Nanobody design against a bacterial FkbM methyltransferase domain

A glutamine on one of the target's strands, hydrogen-bonded to the backbone of the nanobody's CDR3, marked this largely hydrophobic site. The target was a bacterial methyltransferase FkbM domain-containing protein, and the binder was a 126-residue nanobody. All structures and binding outcomes here were model outputs, not measurements.

Target sequence: MSFSALFRRYRALSEEDKAYYRRRFVDLKIHARSSFSQFGEDSNVMELFRTIGKRNITYIDIGANDPVIHSNTYLFYREGASGLLVDANPNICKRLRAKRPRDTVMQRGIAAQSSAPMKLSVMDLDGLSSLRPEWSERLNEEGIAHKVSEIEVPVFGINETLKEFGRTQIDFVSLDIEGLDFEVASAWDFDLYRPQLFCIETGTVTKSQHVKNTDFYELMHSRGYAPLFETFANTIFQDLHLS

Starting nanobody: EVQLVESGGGLVQPGGSLRLSCAASGRTISDYNMAWFRQAPGQEREFVAGILWFGDYTLYADSVRGRFTNSRDNSKNTLYLQMNSLRAEDTAVYYCAAGRFVLVTGGKFYGPVDYWGQGTLVTVSS

A model of the two together, with the target as the first chain:
């Protein structure tokens, strides 16, 4: 079959059938693509947006950490997108601004509501810093990381932060803020800021077992979202568009 | 490994009813999005009905909405399709499908199917 004949057969397919074949092709090739996330979250999300024809995406990365390594959003940045990066650690924010100048970077702790500044326990492994002292104590007791300092950081509510960013069209959110994710997701104003995809850290270890925190699944379901796919660490929730 | 086995197909008159079952073995279906697809002779396989693994959100193709009911019983590891008010154009081989990744768009389920059943023939004829 000639290339031209094959191309005409593809173009004659309905948009729904084209989406199906693109998805199957992507599943076979997913590990051949560039990925910067821990478990391929970014690559899967990118292919979904390509499947639905969305190319100019806006992302929000709460707990952004390293600008590149294990980033859920750097792949989109590299492809020309921009968004909001939030991290409480001022040294991380300096690196974010330097490496990702097209993005808006806000140095702050995120909570359900704004509050007085709080102490951030800075760990010897970046990305494990937390506003919860019991989290840093647990990491130290387990030998995973050690506290090297404490700093005061400003603390802002999630909805105040979203308002300050000033974009209501939001395509992808990555939420990973070491111990406050549920409170922040619960406070999130989905009537004003309704992302198409919402990535939340749902994987946890309890009693030496890896499990998924089903409270997030119930929360997101109550907001009209459903799980799209899961990784070891995260669940990507999709908006069901229940209008 | 999961095996999906459909049953309940057969010959029925227009306006009649059938209930399809999809029994799963090997793994529980409670963690899978489940769907029914159908394929008439000379046609592409088409989405009929789906149910998400969490929250039991159900979706139906326009051609079957109001006539077909998709449901599952996790304790019996079985998916059901109740088909009422059957029409000649419902004649097809009906397939049960299970998948972990399902995009909900355009009024149907998209995504890789992890497991297919063998199919069961439904014939609607006077």
């Amino acid at each position: 079959m000639s290339f031209s004949a094959l191309f005409r057969r593809y173009r004659a397919l309905s948009e729904e059938d084209k989406a199906y074949y693109r998805r199957r092709f992507v599943d076979l090739k997913i590990h051949a693509r560039s990925s910067f996330s821990q478990f391929g979250e970014d690559s899967n999300v990118m292919e979904l947006f390509r499947t639905i024809g969305k190319r100019n995406i806006t992302y929000i990365d709460i707990g952004a950490n390293d600008p590149v390594i294990h980033s859920n959003t750097y792949l989109f940045y590299r492809e020309g997108a921009s968004g909001l990066l939030v991290d409480a650690n001022p040294n991380i924010c300096k690196r974010l601004r330097a490496k990702r100048p097209r993005d808006t970077v806000m140095q702050r702790g995120i909570a359900a509501q704004s509050s007085a500044p709080m102490k951030l326990s800075v760990m010897d492994l970046d990305g494990l810093s937390s506003l919860r002292p019991e989290w840093s104590e647990r990491l130290n007791e387990e030998g995973i990381a050690h506290k090297v300092s404490e700093i005061e950081v400003p603390v802002f509510g999630i909805n105040e932060t979203l308002k300050e960013f000033g974009r209501t069209q939001i395509d992808f959110v990555s939420l990973d803020i070491e111990g406050l994710d549920f409170e922040v997701a619960s406070a999130w104003d989905f009537d004003l800021y309704r992302p198409q995809l919402f990535c939340i850290e749902t994987g946890t270890v309890t009693k030496s077992q890896h499990v998924k925190n089903t409270d997030f699944y119930e929360l997101m379901h109550s907001r009209g979202y459903a799980p799209l796919f899961e990784t070891f660490a995260n669940t990507i929730f999709q908006d069901l568009h229940l209008s | 490994e999961v095996q999906l086995v459909e049953s309940g197909g057969g010959l029925v008159q227009p306006g009649g009813s059938l209930r399809l079952s999809c029994a799963a073995s090997g793994r529980t279906i409670s963690d899978y999005n489940m769907a029914w697809f159908r394929q008439a002779p000379g046609q592409e396989r088409e989405f009929v009905a789906g149910i998400l693994w969490f929250g039991d959100y159900t979706l139906y193709a326009d051609s079957v909405r109001g006539r077909f009911t998709n449901s599952r019983d996790n304790s019996k590891n079985t998916l059901y399709l109740q088909m009422n008010s059957l029409r000649a154009e419902d004649t097809a081989v009906y397939y049960c499908a299970a998948g972990r990744f399902v995009l909900v768009t355009g009024g149907k389920f998209y995504g890789p199917v992890d497991y297919w059943g063998q199919g069961t023939l439904v014939t609607v004829s006077s």

Numbering runs sequentially along each chain, without an antibody scheme. Every swap was made in the binder, on the best design so far (the current lead).

Candidate 1. L52I changed a CDR2 leucine that rested against target L240. Computationally, it bound less well than the starting design, which remained the current lead. No reliable pose emerged. Isoleucine branches closer to the backbone, which may have fitted this spot poorly.

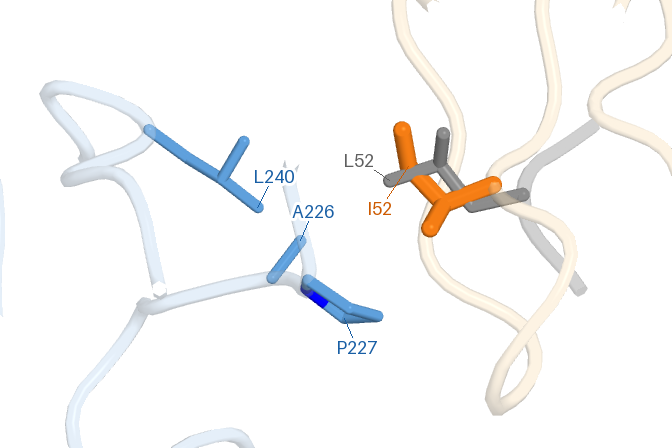
L52I near target A226, P227 and L240, with the old side chain gray, the new one orange and target residues blue. In every panel, a dashed line is a polar contact in that particular model; a bond that most other predictions lack is treated as absent in the text.

Candidate 2. Y110K and P112D replaced CDR3 residues that had no consistent target contact. Probably, the pair left binding much weaker, and it was dropped. The model could not place the binder with confidence. Lost contacts did not explain this, but trading two rings for charges may have unsettled the loop.

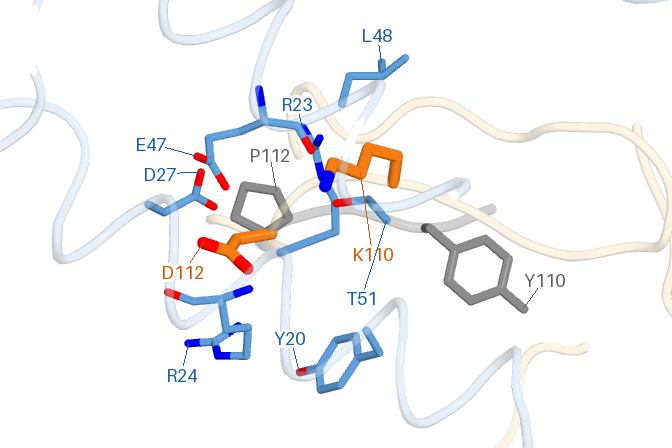
Y110K and P112D overlaid on the earlier pose, near target R23, R24, E47, L48 and T51.

Candidate 3. V104N replaced a CDR3 valine that packed against target Q238 and L240 and hydrogen-bonded to Q238 through its backbone. Binding was likely far looser than the current lead's, so valine stayed. The pose became uncertain. Asparagine kept the backbone groups but presumably lacked the nonpolar surface that held them in place.

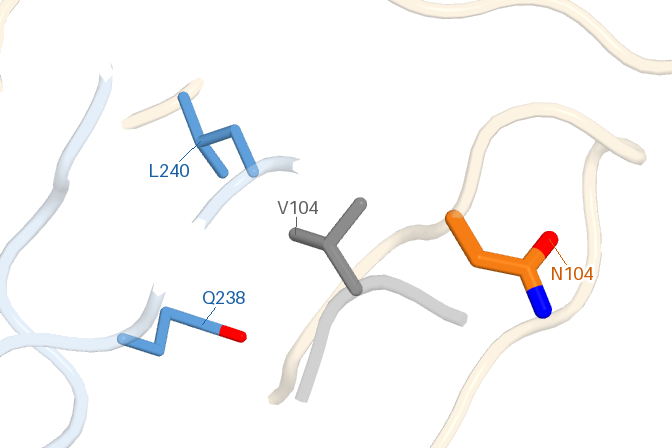
V104N overlaid on the earlier pose, beside target Q238 and L240.

Candidate 4. D31S changed a CDR1 residue without a steady contact, and F101L changed a CDR3 residue lying against target F229. The variant showed greatly improved predicted binding and became the current lead.

The pose shifted, and binder L101 met target N44, L48 and F229, while binder S31 formed no lasting contact. Binder W53 gained hydrogen bonds to the backbone of target P227 and L228, and binder L103 reached target I52. Binder W53 lost target Y217, and binder F54 lost target H221. The smaller leucine may have let the loops seat better, though neither swap was tested alone.

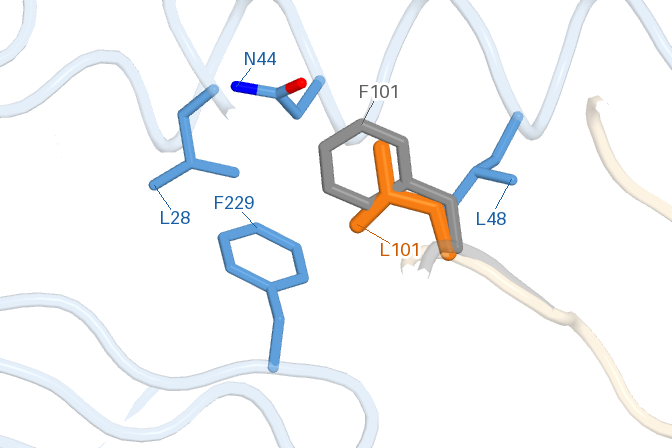
F101L near target L28, N44, L48 and F229, with the old binder overlaid on the new pose.

Candidate 5. T105L changed a CDR3 threonine that only grazed target I52 and H241. Computationally, it bound comparably to the current lead and was not kept. The leucine packed against target I52, but that hydrophobic contact alone was apparently too little to matter.

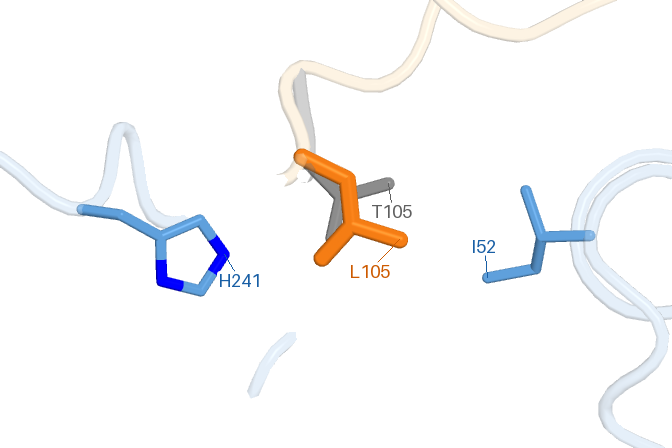
T105L beside target I52 and H241.

Candidate 6. R27G removed a CDR1 arginine that brushed target R23, and L101G removed the leucine touching target N44, L48 and F229. Probably, this left binding much weaker, and both swaps were discarded. No dependable pose was found. Glycine could have emptied the space leucine filled and loosened either loop.

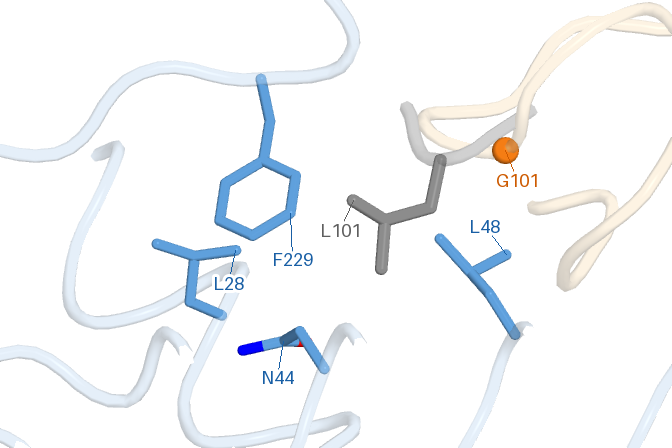
L101G overlaid on the earlier pose, near target L28, N44, L48 and F229.

Candidate 7. D114G removed a CDR3 aspartate that hydrogen-bonded to target H31. The binder was likely far looser than the current lead, which stood. Its placement was uncertain. Losing that polar contact, or making the base of the loop more flexible, could have been responsible.

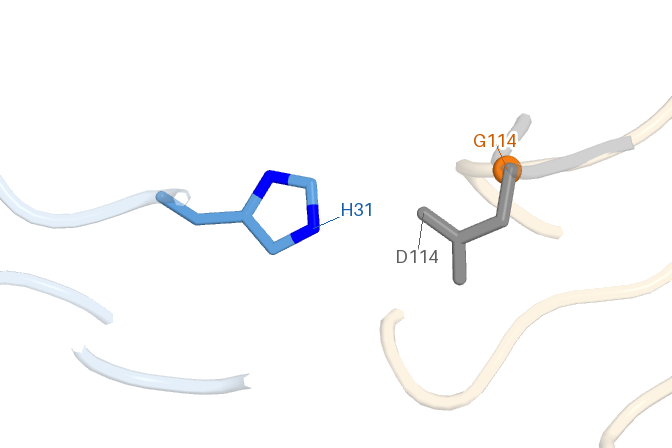
D114G overlaid on the earlier pose, beside target H31.

Candidate 8. R100F replaced a CDR3 arginine that formed a salt bridge with target D27, and L101N replaced the leucine against target N44, L48 and F229. The variant showed sharply reduced predicted binding and was set aside. It had no trustworthy pose. Either losing the charge pair or putting an amide into a mostly nonpolar pocket might have accounted for this.

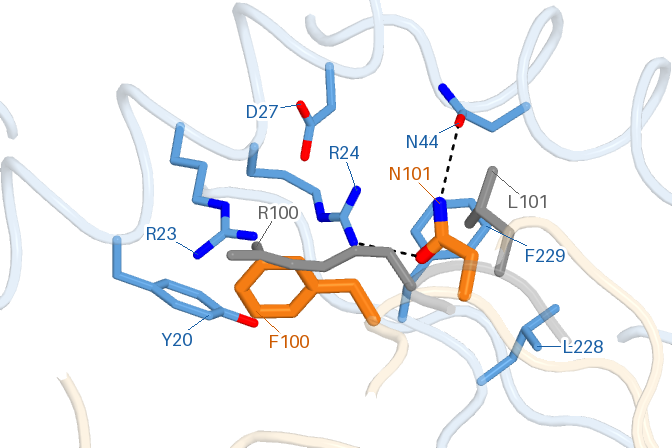
R100F and L101N near target R23, D27, N44 and F229.

Candidate 9. L101Y changed the same pocket leucine, and P112D replaced a proline that now skimmed target L48. Computationally, this binder fared much worse than the current lead and was not kept. The model gave no clear pose. Tyrosine may have crowded the pocket, but P112D, shared with candidate 2, was also suspect.

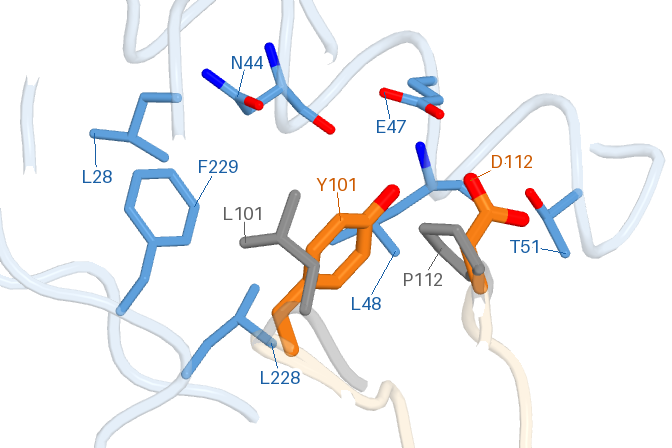
L101Y and P112D overlaid on the earlier pose, near target N44, E47, L48 and F229.

Candidate 10. F54L changed a CDR2 ring lying against target Y217 and P227, and G111R changed a CDR3 glycine in faint contact with target L48 and T51. Probably, the pair weakened binding greatly, and it was dropped. No convincing pose remained. Leucine may have matched the target's rings poorly, or arginine may have lacked room.

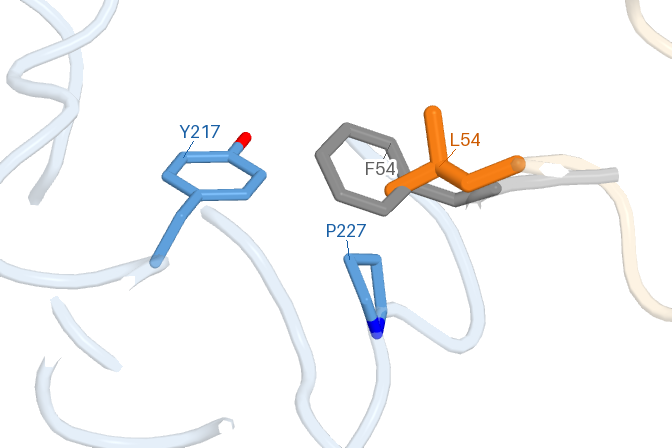
F54L overlaid on the earlier pose, beside target Y217 and P227.

Candidate 11. Y57F changed a CDR2 tyrosine touching target L240 and L242, and P112S changed the proline near target L48. Binding was likely looser than the current lead's, so neither swap was kept. Binder F57 retained only target L240, and binder S112 had no steady partner. Binder L101 also lost target L48, suggesting a less snug CDR3, although the swaps' effects could not be separated.

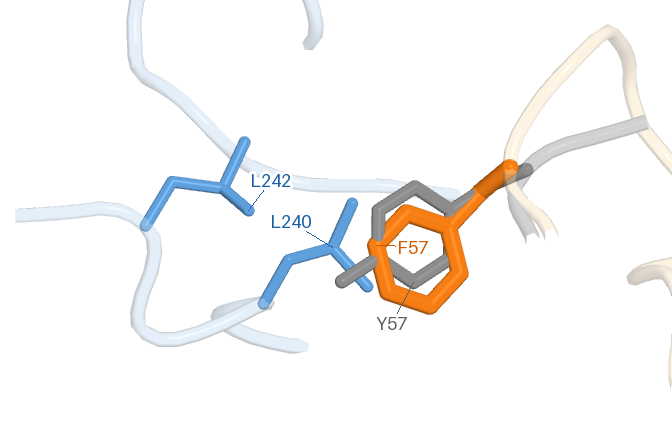
Y57F beside target L240 and L242.

Candidate 12. V104S replaced the valine packed against target Q238 and L240, whose backbone now hydrogen-bonded to both Q238 and H241. The variant showed much reduced predicted binding and was discarded. As with asparagine, the pose was unresolved, supporting the inference that this position needed a nonpolar side chain.

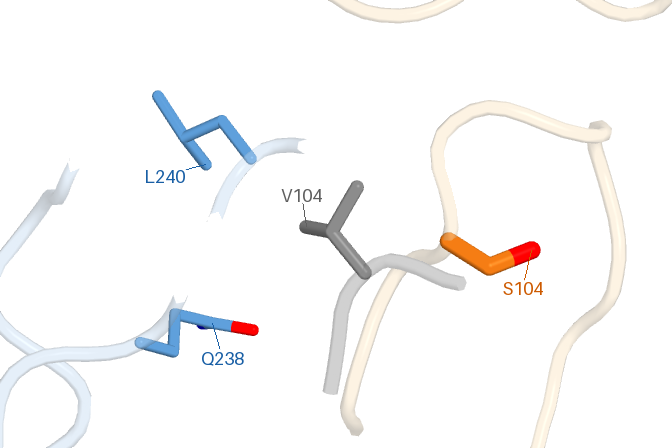
V104S overlaid on the earlier pose, beside target Q238 and L240.

Candidate 13. T105Y changed the threonine at the edge of target I52 and H241. Computationally, it bound more favorably and became the current lead. The tyrosine lay against target I52 and also Q196. Its longer, polar-tipped ring plausibly suited this mixed surface, reaching a partner that leucine had missed.

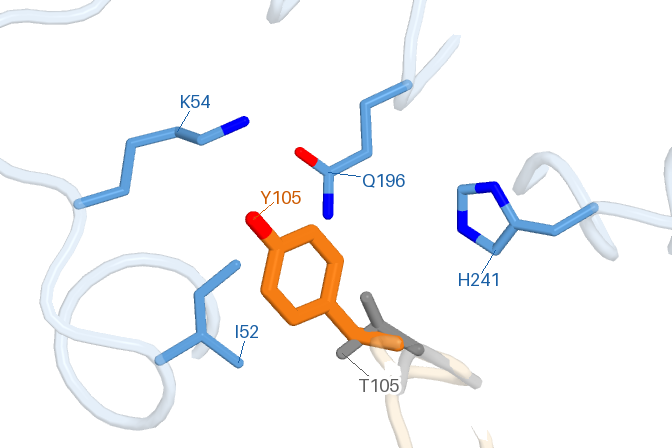
T105Y among target I52, K54, Q196 and H241.

Candidate 14. G99A added a methyl group at a CDR3 position with no regular target contact. Probably, it left binding about as tight, and the current lead was retained. Alanine made no steady contact either, and seemed simply to be tolerated.

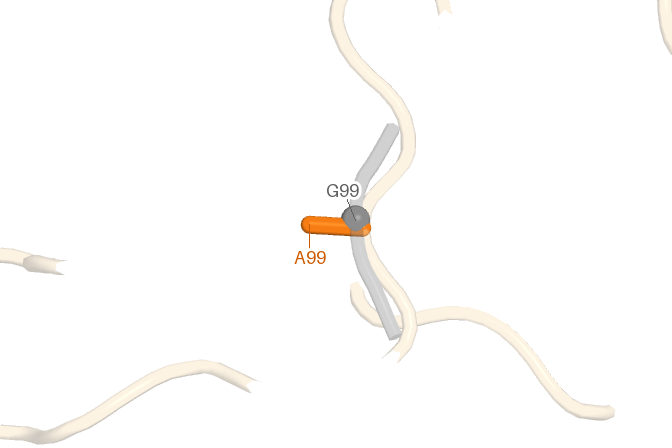
G99A, with no target residue close enough to be drawn.

Candidate 15. F54Y changed the ring against target Y217 and P227, and T58K changed a CDR2 residue with no stable contact. The binder was likely tighter, and it became the current lead. Binder Y54 kept the same partners and binder K58 gained none, so the contacts neither explained the gain nor showed which swap produced it.

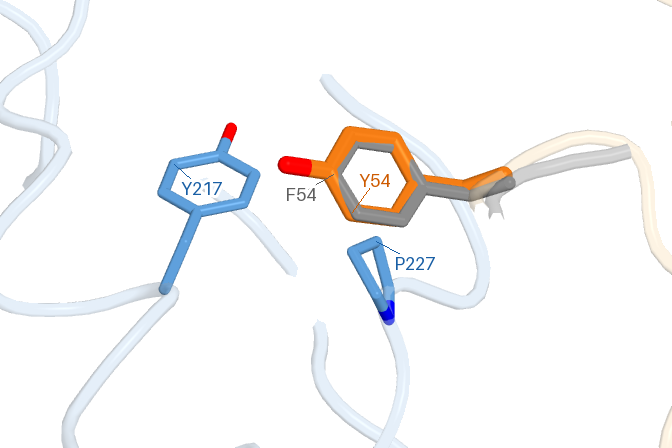
F54Y beside target Y217 and P227.

Candidate 16. L103I changed a CDR3 leucine packed against target L48 and I52, and G111N changed the glycine near target L48 and T51. The variant showed reduced predicted binding and was not adopted.

Binder I103 added target Q196 and L228, and the backbone of binder N111 hydrogen-bonded to target T51. Binder L101 traded target L48 for L28. Binder V104 gained a backbone hydrogen bond to target Q196, while binder Y105 lost its packing there. The new contacts may have come at the cost of a better-fitting loop arrangement.

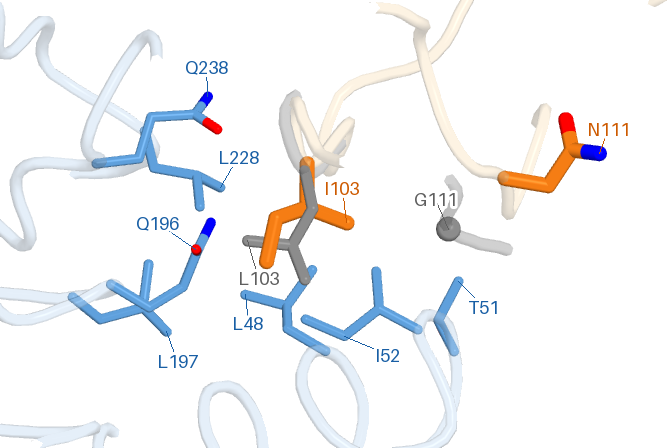
L103I and G111N near target L48, T51, I52, Q196 and L228.

The best design overall was candidate 15, carrying D31S, F54Y, T58K, F101L and T105Y. It was predicted to bind far better than the start, with a confidently modelled interface.

Final nanobody: EVQLVESGGGLVQPGGSLRLSCAASGRTISSYNMAWFRQAPGQEREFVAGILWYGDYKLYADSVRGRFTNSRDNSKNTLYLQMNSLRAEDTAVYYCAAGRLVLVYGGKFYGPVDYWGQGTLVTVSS

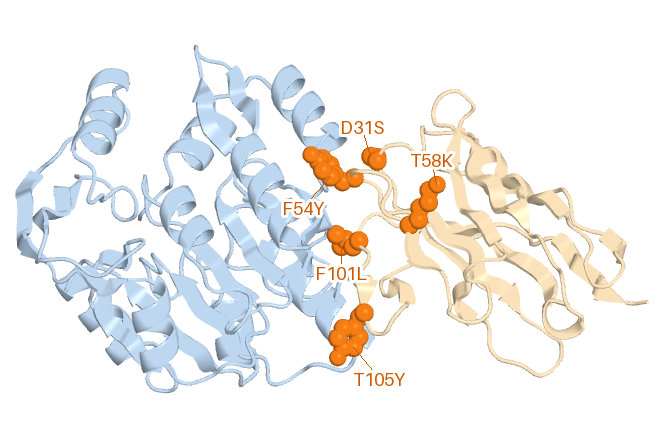
The final complex, with the target pale blue, the binder pale orange and side chains that differ from the start as orange spheres.

For this target, the predictions favored a compact hydrophobic stretch in CDR3. Binder L101 sat among target V26, N44, L48 and F229, and binder L103 covered target L48 and I52. Binder V104 packed against target Q238 and L240, while the backbones of binder V102 and V104 hydrogen-bonded to target Q238, with V104 also bonding to target H241.

Aromatic side chains were favored around that core. Binder Y105 spanned target I52 and Q196, and binder Y110 lay on target T51 and I52. In CDR2, W53 bonded to the backbone of target P227 and L228 and packed against target E230, Y54 met target Y217 and P227, and Y57 covered target L240.

The predictions argued against polar residues at binder position 104, isoleucine at 52 and glycine at 114. Less directly, since these swaps came in pairs, they favored keeping binder R100, L101, G111 and P112, and avoiding added charges at positions 110 to 112.